# Side-chain changes in a minibinder against a DUF985 protein

The target is a DUF985 domain-containing protein from Verrucomicrobiota.

Target sequence: MNIEAEKIIAQLALAPLPGEGGFFRSSWVSSTRLANGRAAGSAIWFLLTADDFSAFHRMPAEEVWHFYHGDPVEHVALVAANDAARVTVLGPELFAQQTPQLTVPGGVWQGARLLPAGRQRGWALLGCTVTPAWDETEFELGSRAALLGKFPGATRWIGALTR

Starting binder sequence: SQEERDERELRRQLARMRRALELAAAGKVDPDSAEFIRAQAILYLRQYLKKFADNPHLRRMVREFAKEFGLSLD

Predicted complex (target, then binder):
């Protein structure tokens, strides 16, 4: 891991994210409560490096990804069983088909990694916000075998973004 | 062999997980992050138990790791 990424980890007090991957720190849990007592939302700092990825995961909560700085990130969503995966490039270059912000609907299998062709720094710093707040009982980490069975049109991505 | 690759990958992931869990246990991350770390660790270890249903050696590695950090996988 390069020196600049190590400095970011130290400065933002990030820790490895088990399972999914990358480095993170909780940045916000809303004080607003829904009728059932669940926090209305939560957010993390999220750092991806060239030697890791955000493994495919799914949750009922909606998620917004925010690109802050670094190399572009390809975000991959699994849509329909026989369709190619949907790929969106998170990054600052608005005129090069990148977007700094992406909303992911609940129930969608999603993963992410640094865009291979655009790696200059070797890291990307992002924010991830979910609503309602992240809840372990609803979170699913993708299994390679199960996802390959369900999404034969996305074999390349499933191979790349599962453990 | 496939078992050798699986064991190498498991050891790599357990080492990453150990770093996160040790930070949480030492009080070096905020409480929300510590809770997140433990939850994610449990979910991933459970997934490994399913993946290694027919491999007693790798299942033992997973369960011994969980016991070391007080994680309930049942």
């Amino acid at each position: 891991m390069n020196i600049e990424a190590e400095k970011i980890i130290a400065q933002l007090a990030l820790a490895p994210l088990p399972g999914e991957g990358g480095f993170f720190r909780s940045s916000w849990v809303s004080s607003t409560r829904l009728a059932n007592g669940r926090a209305a939302g939560s957010a993390i700092w999220f750092l991806l490096t060239a030697d890791d990825f955000s493994a495919f995961h799914r949750m009922p909560a909606e998620e917004v990804w925010h690109f802050y700085h670094g190399d572009p990130v390809e975000h991959v969503a699994l849509v329909a069983a026989n369709d190619a995966a949907r790929v969106t490039v998170l990054g600052p270059e608005l005129f090069a088909q990148q977007t700094p912000q992406l909303t992911v609907p609940g129930g969608v299998w999603q993963g992410a990694r640094l865009l291979p062709a655009g790696r200059q720094r070797g890291w990307a710093l992002l924010g991830c916000t979910v609503t309602p707040a992240w809840d372990e009982t609803e979170f699913e980490l993708g299994s390679r075998a199960a996802l390959l069975g369900k999404f034969p049109g996305a074999t390349r991505w499933i191979g790349a973004l599962t453990r | 062999s496939q078992e050798e690759r699986d064991e190498r990958e498991l050891r790599r992931q357990l080492a990453r997980m150990r770093r996160a869990l040790e930070l949480a246990a030492a009080g070096k991350v905020d409480p929300d992050s510590a809770e997140f770390i433990r939850a994610q660790a449990i979910l991933y270890l459970r997934q490994y138990l399913k993946k290694f249903a027919d491999n007693p050696h790798l299942r033992r590695m997973v369960r011994e790791f969980a016991k070391e950090f007080g994680l309930s996988l049942d």

All structures and binding outcomes here are computed predictions, and none comes from an experiment.

## The two binding helices

The first step changes the binder's leucine 23 to lysine, isoleucine 37 to tyrosine and alanine 39 to glycine. From what the model says, this likely diminishes binding greatly. In the starting design, Leu23 on helix 1 rests against target Ala15, while on helix 2 Ile37 meets target Pro18 and Phe24, and Ala39 meets target Trp134 and Glu136. The variant cannot be placed reliably, so its contacts are unknown. Added charge, added bulk or a helix loosened by glycine could each be responsible.

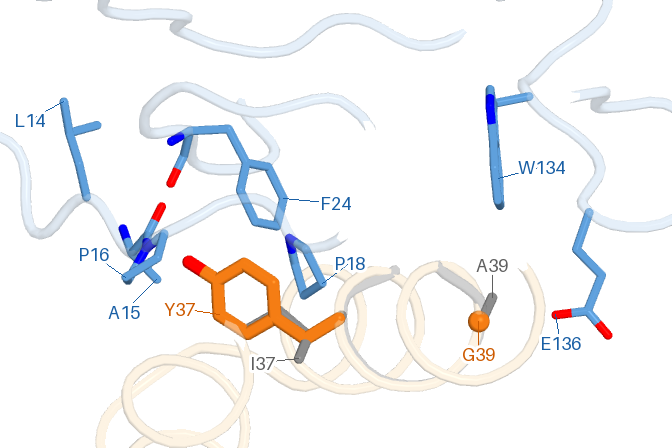
Isoleucine 37 to tyrosine and alanine 39 to glycine, overlaid on the earlier pose near target Pro18, Phe24, Trp134 and Glu136, with old side chains gray, new ones orange and target residues blue. Each close-up shows one of several predicted models, with close polar atoms joined by dashes; the text goes by what most predictions agree on, which may be fewer bonds.

For arginine 19 to glutamate, glutamine 40 to methionine and tyrosine 44 to glutamate, the binding outlook is likely positive, and this variant becomes the working design. Met40 keeps the glutamine's contacts with target Leu17, Pro18, Trp134 and Phe139 and adds Gly19 and Glu20; a flexible, nonpolar side chain plausibly suits this largely hydrophobic patch. Glu44 gives up the tyrosine's contacts with target Leu141 and Arg163 but hydrogen-bonds to the backbone of Gly19. Binder position 19 stays against target Pro16. The gain cannot be assigned to any one change.

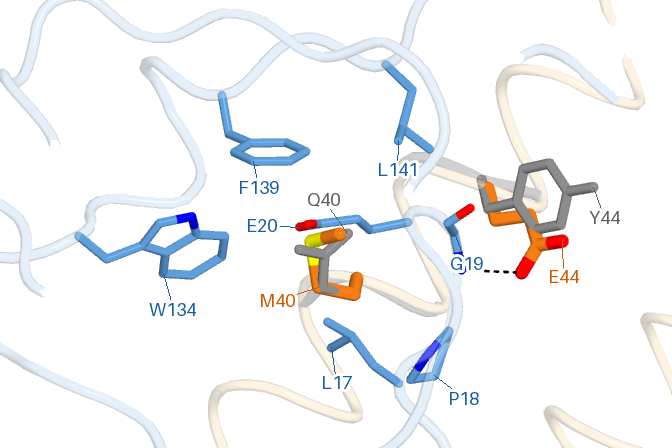
Glutamine 40 to methionine and tyrosine 44 to glutamate, with target Leu17, Pro18, Gly19, Trp134, Phe139 and Leu141.

The variant with isoleucine 37 to glutamate and alanine 39 to glutamate is predicted to lose much of its affinity. Again, no dependable pose emerges. In the earlier arrangement, one carboxylate would face target Pro18 and Phe24, and the other Trp134 and the like-charged Glu136, so burial of charge and repulsion are both plausible costs.

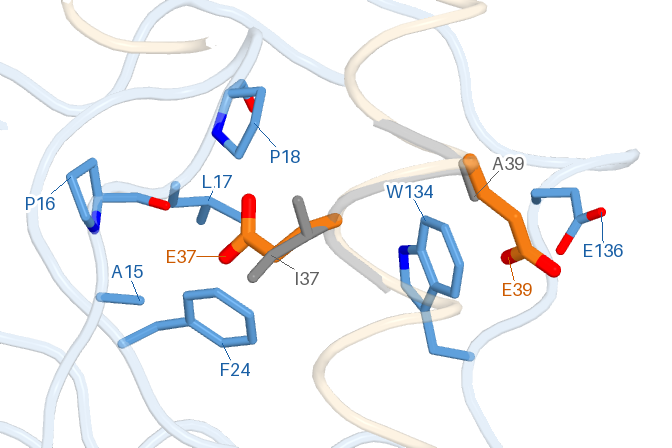
Isoleucine 37 to glutamate and alanine 39 to glutamate, overlaid on the earlier pose near target Pro18, Phe24, Trp134 and Glu136.

## Along the second helix

According to the model, changing glutamate 35 to glutamine and leucine 43 to proline likely has no effect on binding, so the working design stands. Gln35 removes a negative charge near target Glu136 and only grazes that residue. Pro43 touches target Phe139, as the leucine does. Proline usually strains a helix, and the contacts do not explain its tolerance here.

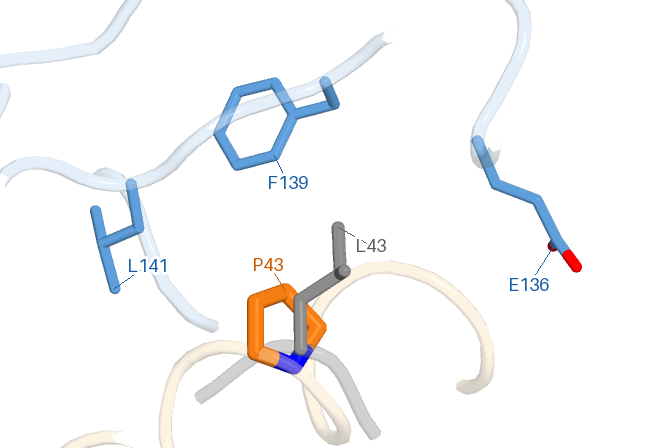
Leucine 43 to proline, with target Glu136, Phe139 and Leu141.

With aspartate 32 to valine, glutamate 35 to histidine and isoleucine 37 to leucine, the binding outlook is likely neutral, and none is retained. Position 32 moves from target Val29 to Ser26, and His35 turns a like-charge encounter with target Glu136 into a hydrogen bond. Leu37 preserves the contacts with target Pro18 and Phe24, suggesting that a similarly sized aliphatic residue serves there.

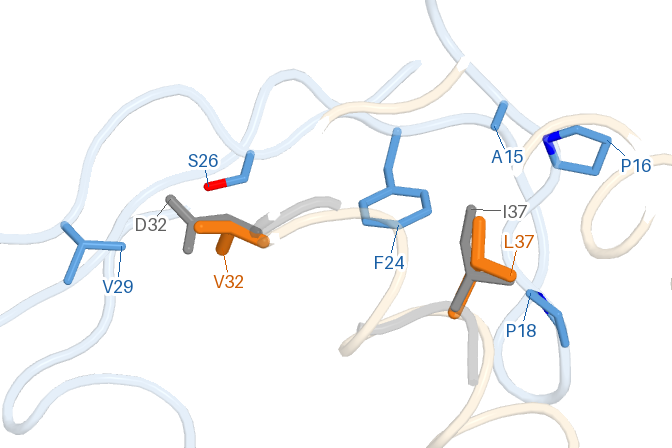
Isoleucine 37 to leucine and aspartate 32 to valine, with target Pro18, Phe24, Ser26 and Val29.

Changing aspartate 32 to glutamate and serine 33 to histidine is expected to cost a great deal of affinity. Glu32 loses target Val29 and finds no stable partner. His33 keeps the serine's contact with target Phe24 and its hydrogen bond to the Ser26 backbone, but further along the helix, binder Ala39 leaves target Trp134. The larger ring may disturb the seating of the helix, although its effect is not isolated.

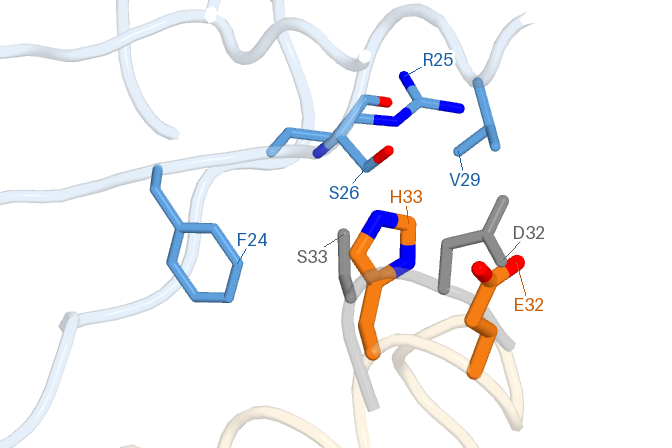
Serine 33 to histidine and aspartate 32 to glutamate, with target Phe24, Arg25, Ser26 and Val29.

In the model, alanine 20 to histidine together with leucine 43 to methionine likely weakens binding sharply. Ala20 fits against target Pro16 and Pro18, whereas His20 reaches only Pro16. Met43 leaves target Phe139 for Glu136 and Thr137. The whole binder shifts, and its Met17 loses target Pro18, as might happen if the histidine were too large for its place.

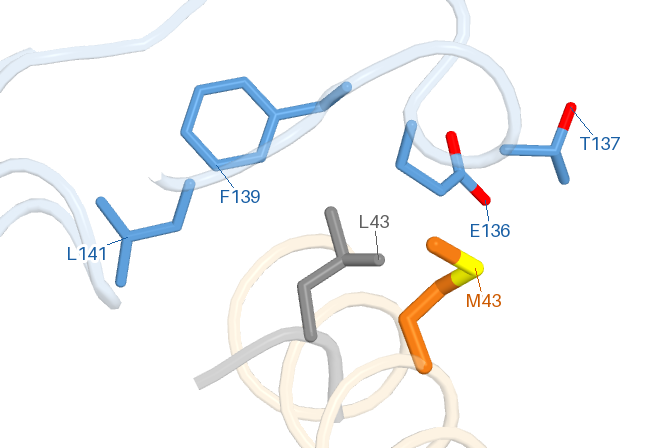
Leucine 43 to methionine, with target Glu136, Thr137, Phe139 and Leu141.

## The rim of the interface

For phenylalanine 36 to histidine and glutamine 47 to phenylalanine, the binding outlook is likely positive, and both changes enter the working design. His36 retains target Phe24 and Trp134 but releases Leu17. Gln47 hydrogen-bonds to the backbone of target Leu141 and Gly142, whereas Phe47 lies across those residues, Ser143 and Arg163. Covering this surface with a broad ring may be worth more than exposed hydrogen bonds, though His36 could also contribute.

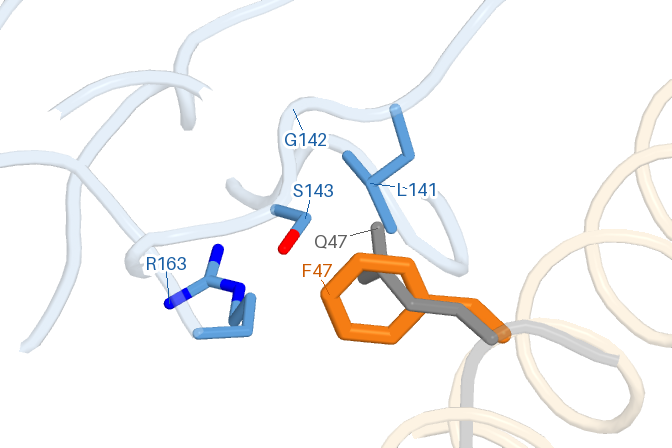
Glutamine 47 to phenylalanine, with target Leu141, Gly142, Ser143 and Arg163.

The variant with glutamate 19 to lysine and phenylalanine 47 to histidine is predicted to match the working design in affinity and does not replace it. Lys19 still rests on target Pro16, so the sign of the charge seems unimportant. His47 covers less of the target but keeps Leu141 and hydrogen-bonds to the Arg163 backbone, which may compensate.

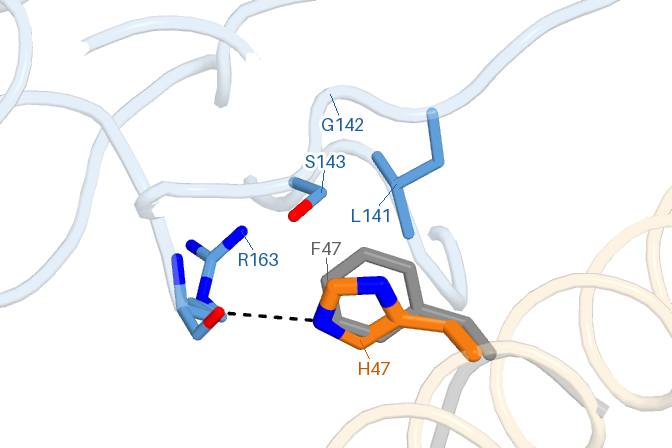
Phenylalanine 47 to histidine, with target Leu141, Gly142, Ser143 and Arg163.

From what the model says, arginine 16 to leucine with glutamate 44 to glutamine likely leaves binding unaltered, and neither is adopted. Leu16 keeps target Pro16 but forfeits the salt bridge to Asp52 and the hydrogen bonds to the backbone of Leu17 and Gly22. These polar links apparently add little, perhaps because water competes for them. Gln44 preserves the hydrogen bond to target Gly19, which evidently needs no charge.

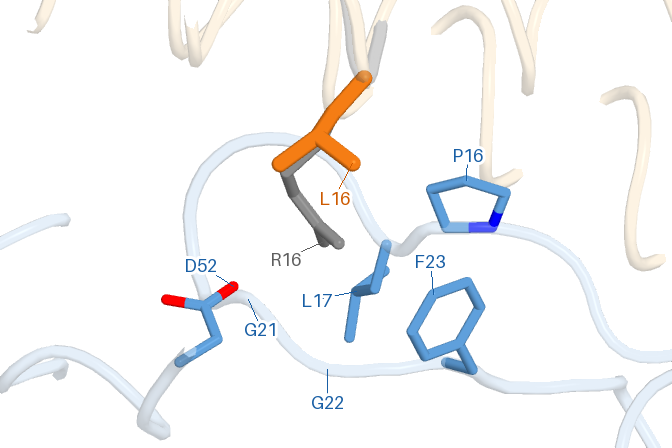
Arginine 16 to leucine, with target Pro16, Leu17, Gly22 and Asp52.

## The surfaces around target Pro16 and Trp134

For glutamate 19 to aspartate and alanine 20 to glutamine, the binding outlook is likely strongly negative. The shorter Asp19 no longer holds target Pro16, while Gln20 brings a long polar side chain against target Pro16 and Pro18. Binder Arg16 also loses its polar links, but the preceding step suggests that these are dispensable. Crowding at position 20 or lost packing at 19 is the likelier cause.

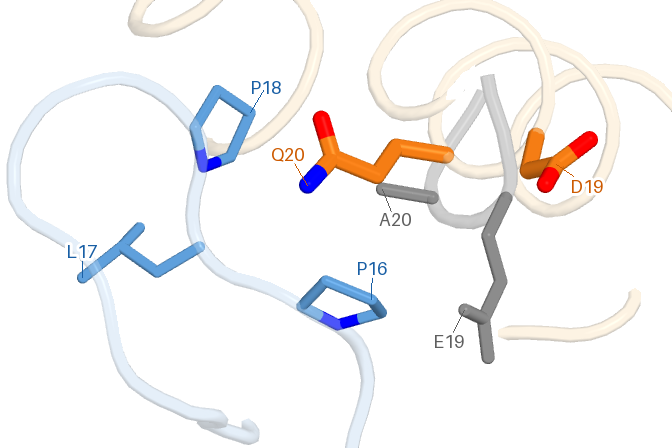
Alanine 20 to glutamine and glutamate 19 to aspartate, with target Pro16, Leu17 and Pro18.

The variant with leucine 23 to phenylalanine, alanine 39 to glutamine and phenylalanine 47 to glutamine is expected to lose affinity. Phe23 still meets target Ala15, and Gln39 still meets target Trp134 and Glu136, so their added bulk finds no new partners. Gln47 regains its backbone hydrogen bonds but gives up target Ser143 and Arg163. This fits a preference for a ring at 47, without establishing it.

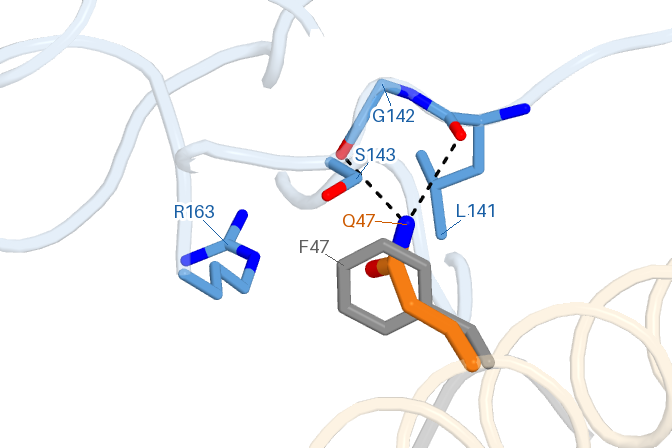
Phenylalanine 47 to glutamine, with target Leu141, Gly142, Ser143 and Arg163.

The model indicates that leucine 23 to phenylalanine with histidine 36 to tyrosine likely diminishes binding. Tyr36 keeps target Phe24 and Trp134, reaches Leu17 and adds a hydrogen bond to Trp134, while binder Met40 loses target Gly19. Phe23 remains on target Ala15. The contacts offer no clear explanation, although Phe23 is common to this loss and the preceding one.

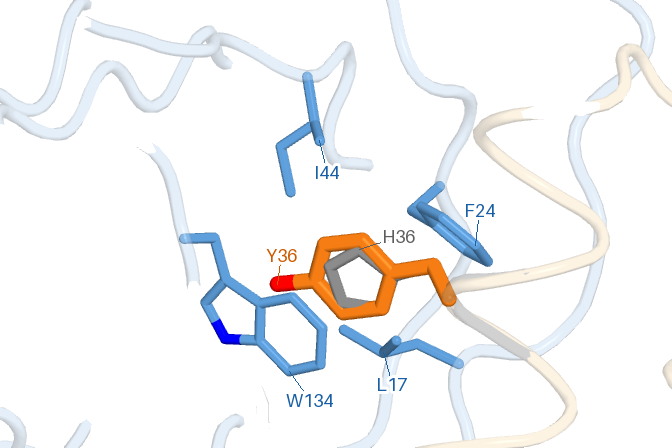
Histidine 36 to tyrosine, with target Leu17, Phe24 and Trp134.

For aspartate 30 to asparagine, leucine 43 to isoleucine and serine 72 to asparagine, the binding outlook is likely neutral, and the working design is kept. In the binder's loop, Asp30 only brushes target Arg25 and Ser26, whereas Asn30 hydrogen-bonds to the Ser26 backbone. Ile43 keeps target Phe139 and adds Glu136, a conservative exchange. Position 72 makes no lasting target contact in either form.

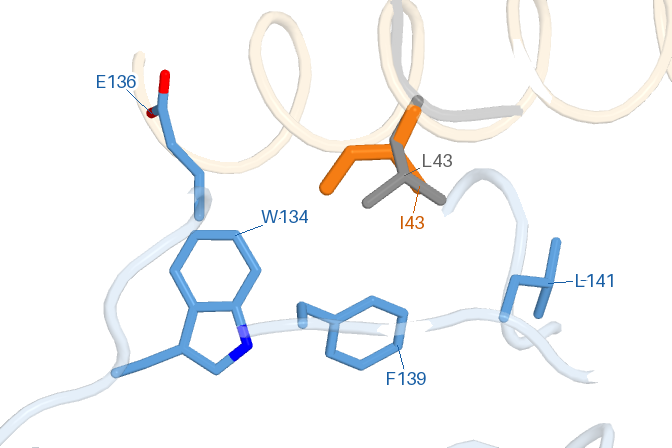
Leucine 43 to isoleucine, with target Trp134, Glu136, Phe139 and Leu141.

The variant with aspartate 30 to asparagine, histidine 36 to methionine and histidine 57 to lysine is predicted to retain the same affinity and is set aside. Asn30 again bonds to the backbone of target Ser26 without evident benefit. Met36 meets target Phe24 and Trp134 as the histidine does, so a ring appears unnecessary there. Position 57, on helix 3, stays clear of the target.

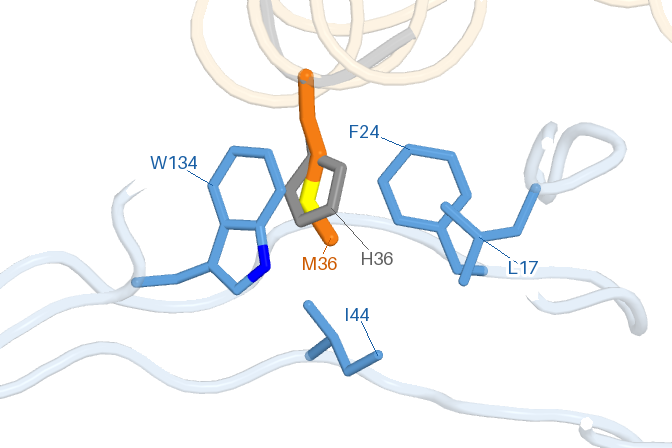
Histidine 36 to methionine, with target Leu17, Phe24 and Trp134.

## The first helix and its neighbours

By the model's account, glutamine 13 to tyrosine, methionine 17 to phenylalanine and leucine 43 to methionine likely reduce binding severely. Tyr13 leans on target Arg163, which the glutamine scarcely reaches, while Phe17 keeps target Pro18 and Met43 keeps target Phe139. However, binder Met40 and Glu44 lose their packing and hydrogen bond, respectively, with target Gly19. The new rings may displace helix 2, but Met43 is also suspect, having accompanied an earlier large loss.

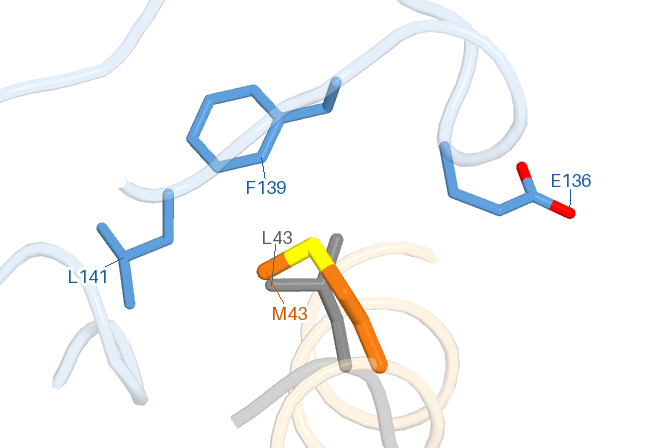
Leucine 43 to methionine, with target Glu136, Phe139 and Leu141.

With glutamate 9 to aspartate and arginine 16 to asparagine, the binding outlook is likely neutral, and neither is carried forward. Position 9 loses a marginal contact with target Arg163. Asn16 lacks the arginine's salt bridge and hydrogen bonds and hardly reaches target Pro16, further evidence that this position contributes little.

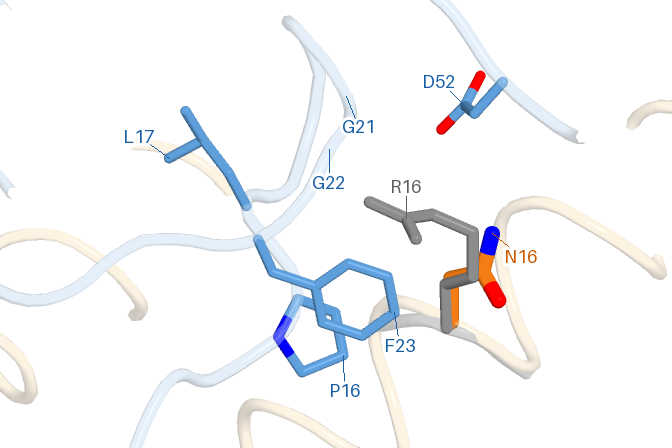
Arginine 16 to asparagine, with target Pro16, Leu17, Gly22 and Asp52.

The variant with alanine 20 to valine and alanine 39 to arginine is predicted to lose affinity. Arg39 keeps the alanine's partners and forms a salt bridge with target Glu136. Val20, however, loses target Pro18, and binder Met17, Glu19 and Leu23 all lose their target contacts. A branched side chain at 20 may lift helix 1 away, at a cost the salt bridge does not repay.

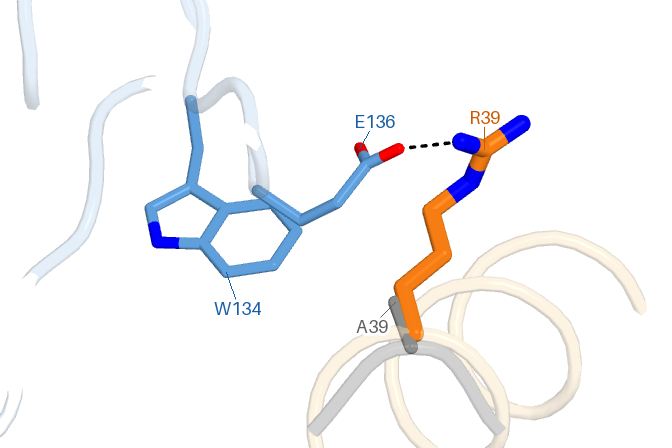
Alanine 39 to arginine, with target Trp134 and Glu136.

From what the model says, arginine 16 to lysine with leucine 43 to isoleucine likely has no effect on binding, and the working design stays. Lys16 keeps the salt bridge to target Asp52 without the arginine's other contacts. Ile43 again touches target Glu136 as well as Phe139. Both changes preserve the chemical character of their positions.

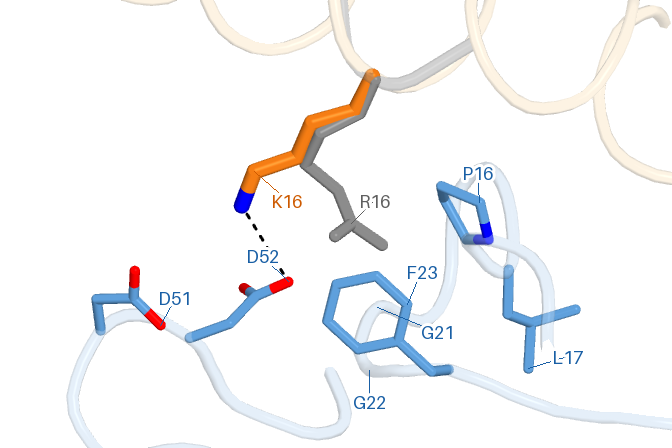
Arginine 16 to lysine, with target Pro16, Leu17, Gly22 and Asp52.

## What the target asks of a binder

The best design overall carries arginine 19 to glutamate, phenylalanine 36 to histidine, glutamine 40 to methionine, tyrosine 44 to glutamate and glutamine 47 to phenylalanine. It is predicted to bind better than the starting design, through a confidently modelled interface.

Final binder sequence: SQEERDERELRRQLARMREALELAAAGKVDPDSAEHIRAMAILELRFYLKKFADNPHLRRMVREFAKEFGLSLD

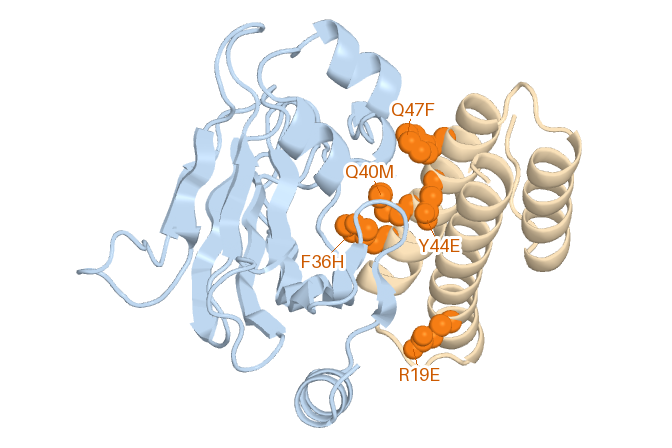
The final complex, with the target pale blue, the binder pale orange and side chains that differ from the start shown as orange spheres.

The predictions favor two helices lying close against the target's Pro16 to Gly19 segment and its aromatic Phe24, Trp134 and Phe139. On binder helix 2, they favor methionine at 40, a hydrogen-bonding glutamate or glutamine at 44, and phenylalanine or histidine at 47 against target Leu141 and Arg163. Histidine or methionine suits binder position 36, and isoleucine or leucine suits 37 and 43. On helix 1, they favor keeping Met17 and Leu23, with a long side chain of either charge at 19.

The predictions also favor small residues at the close approaches, namely binder Ala20, Ser33 and Ala39. Every variant that replaces one of these fares worse, though always alongside other changes. With the same caveat, they argue against phenylalanine or lysine at 23, tyrosine or glutamate at 37, methionine at 43, and paired aromatic rings at 13 and 17. Polar links from binder positions 16, 30 and 35 bring no evident gain in predicted binding and do not justify disturbing the close fit of the helices.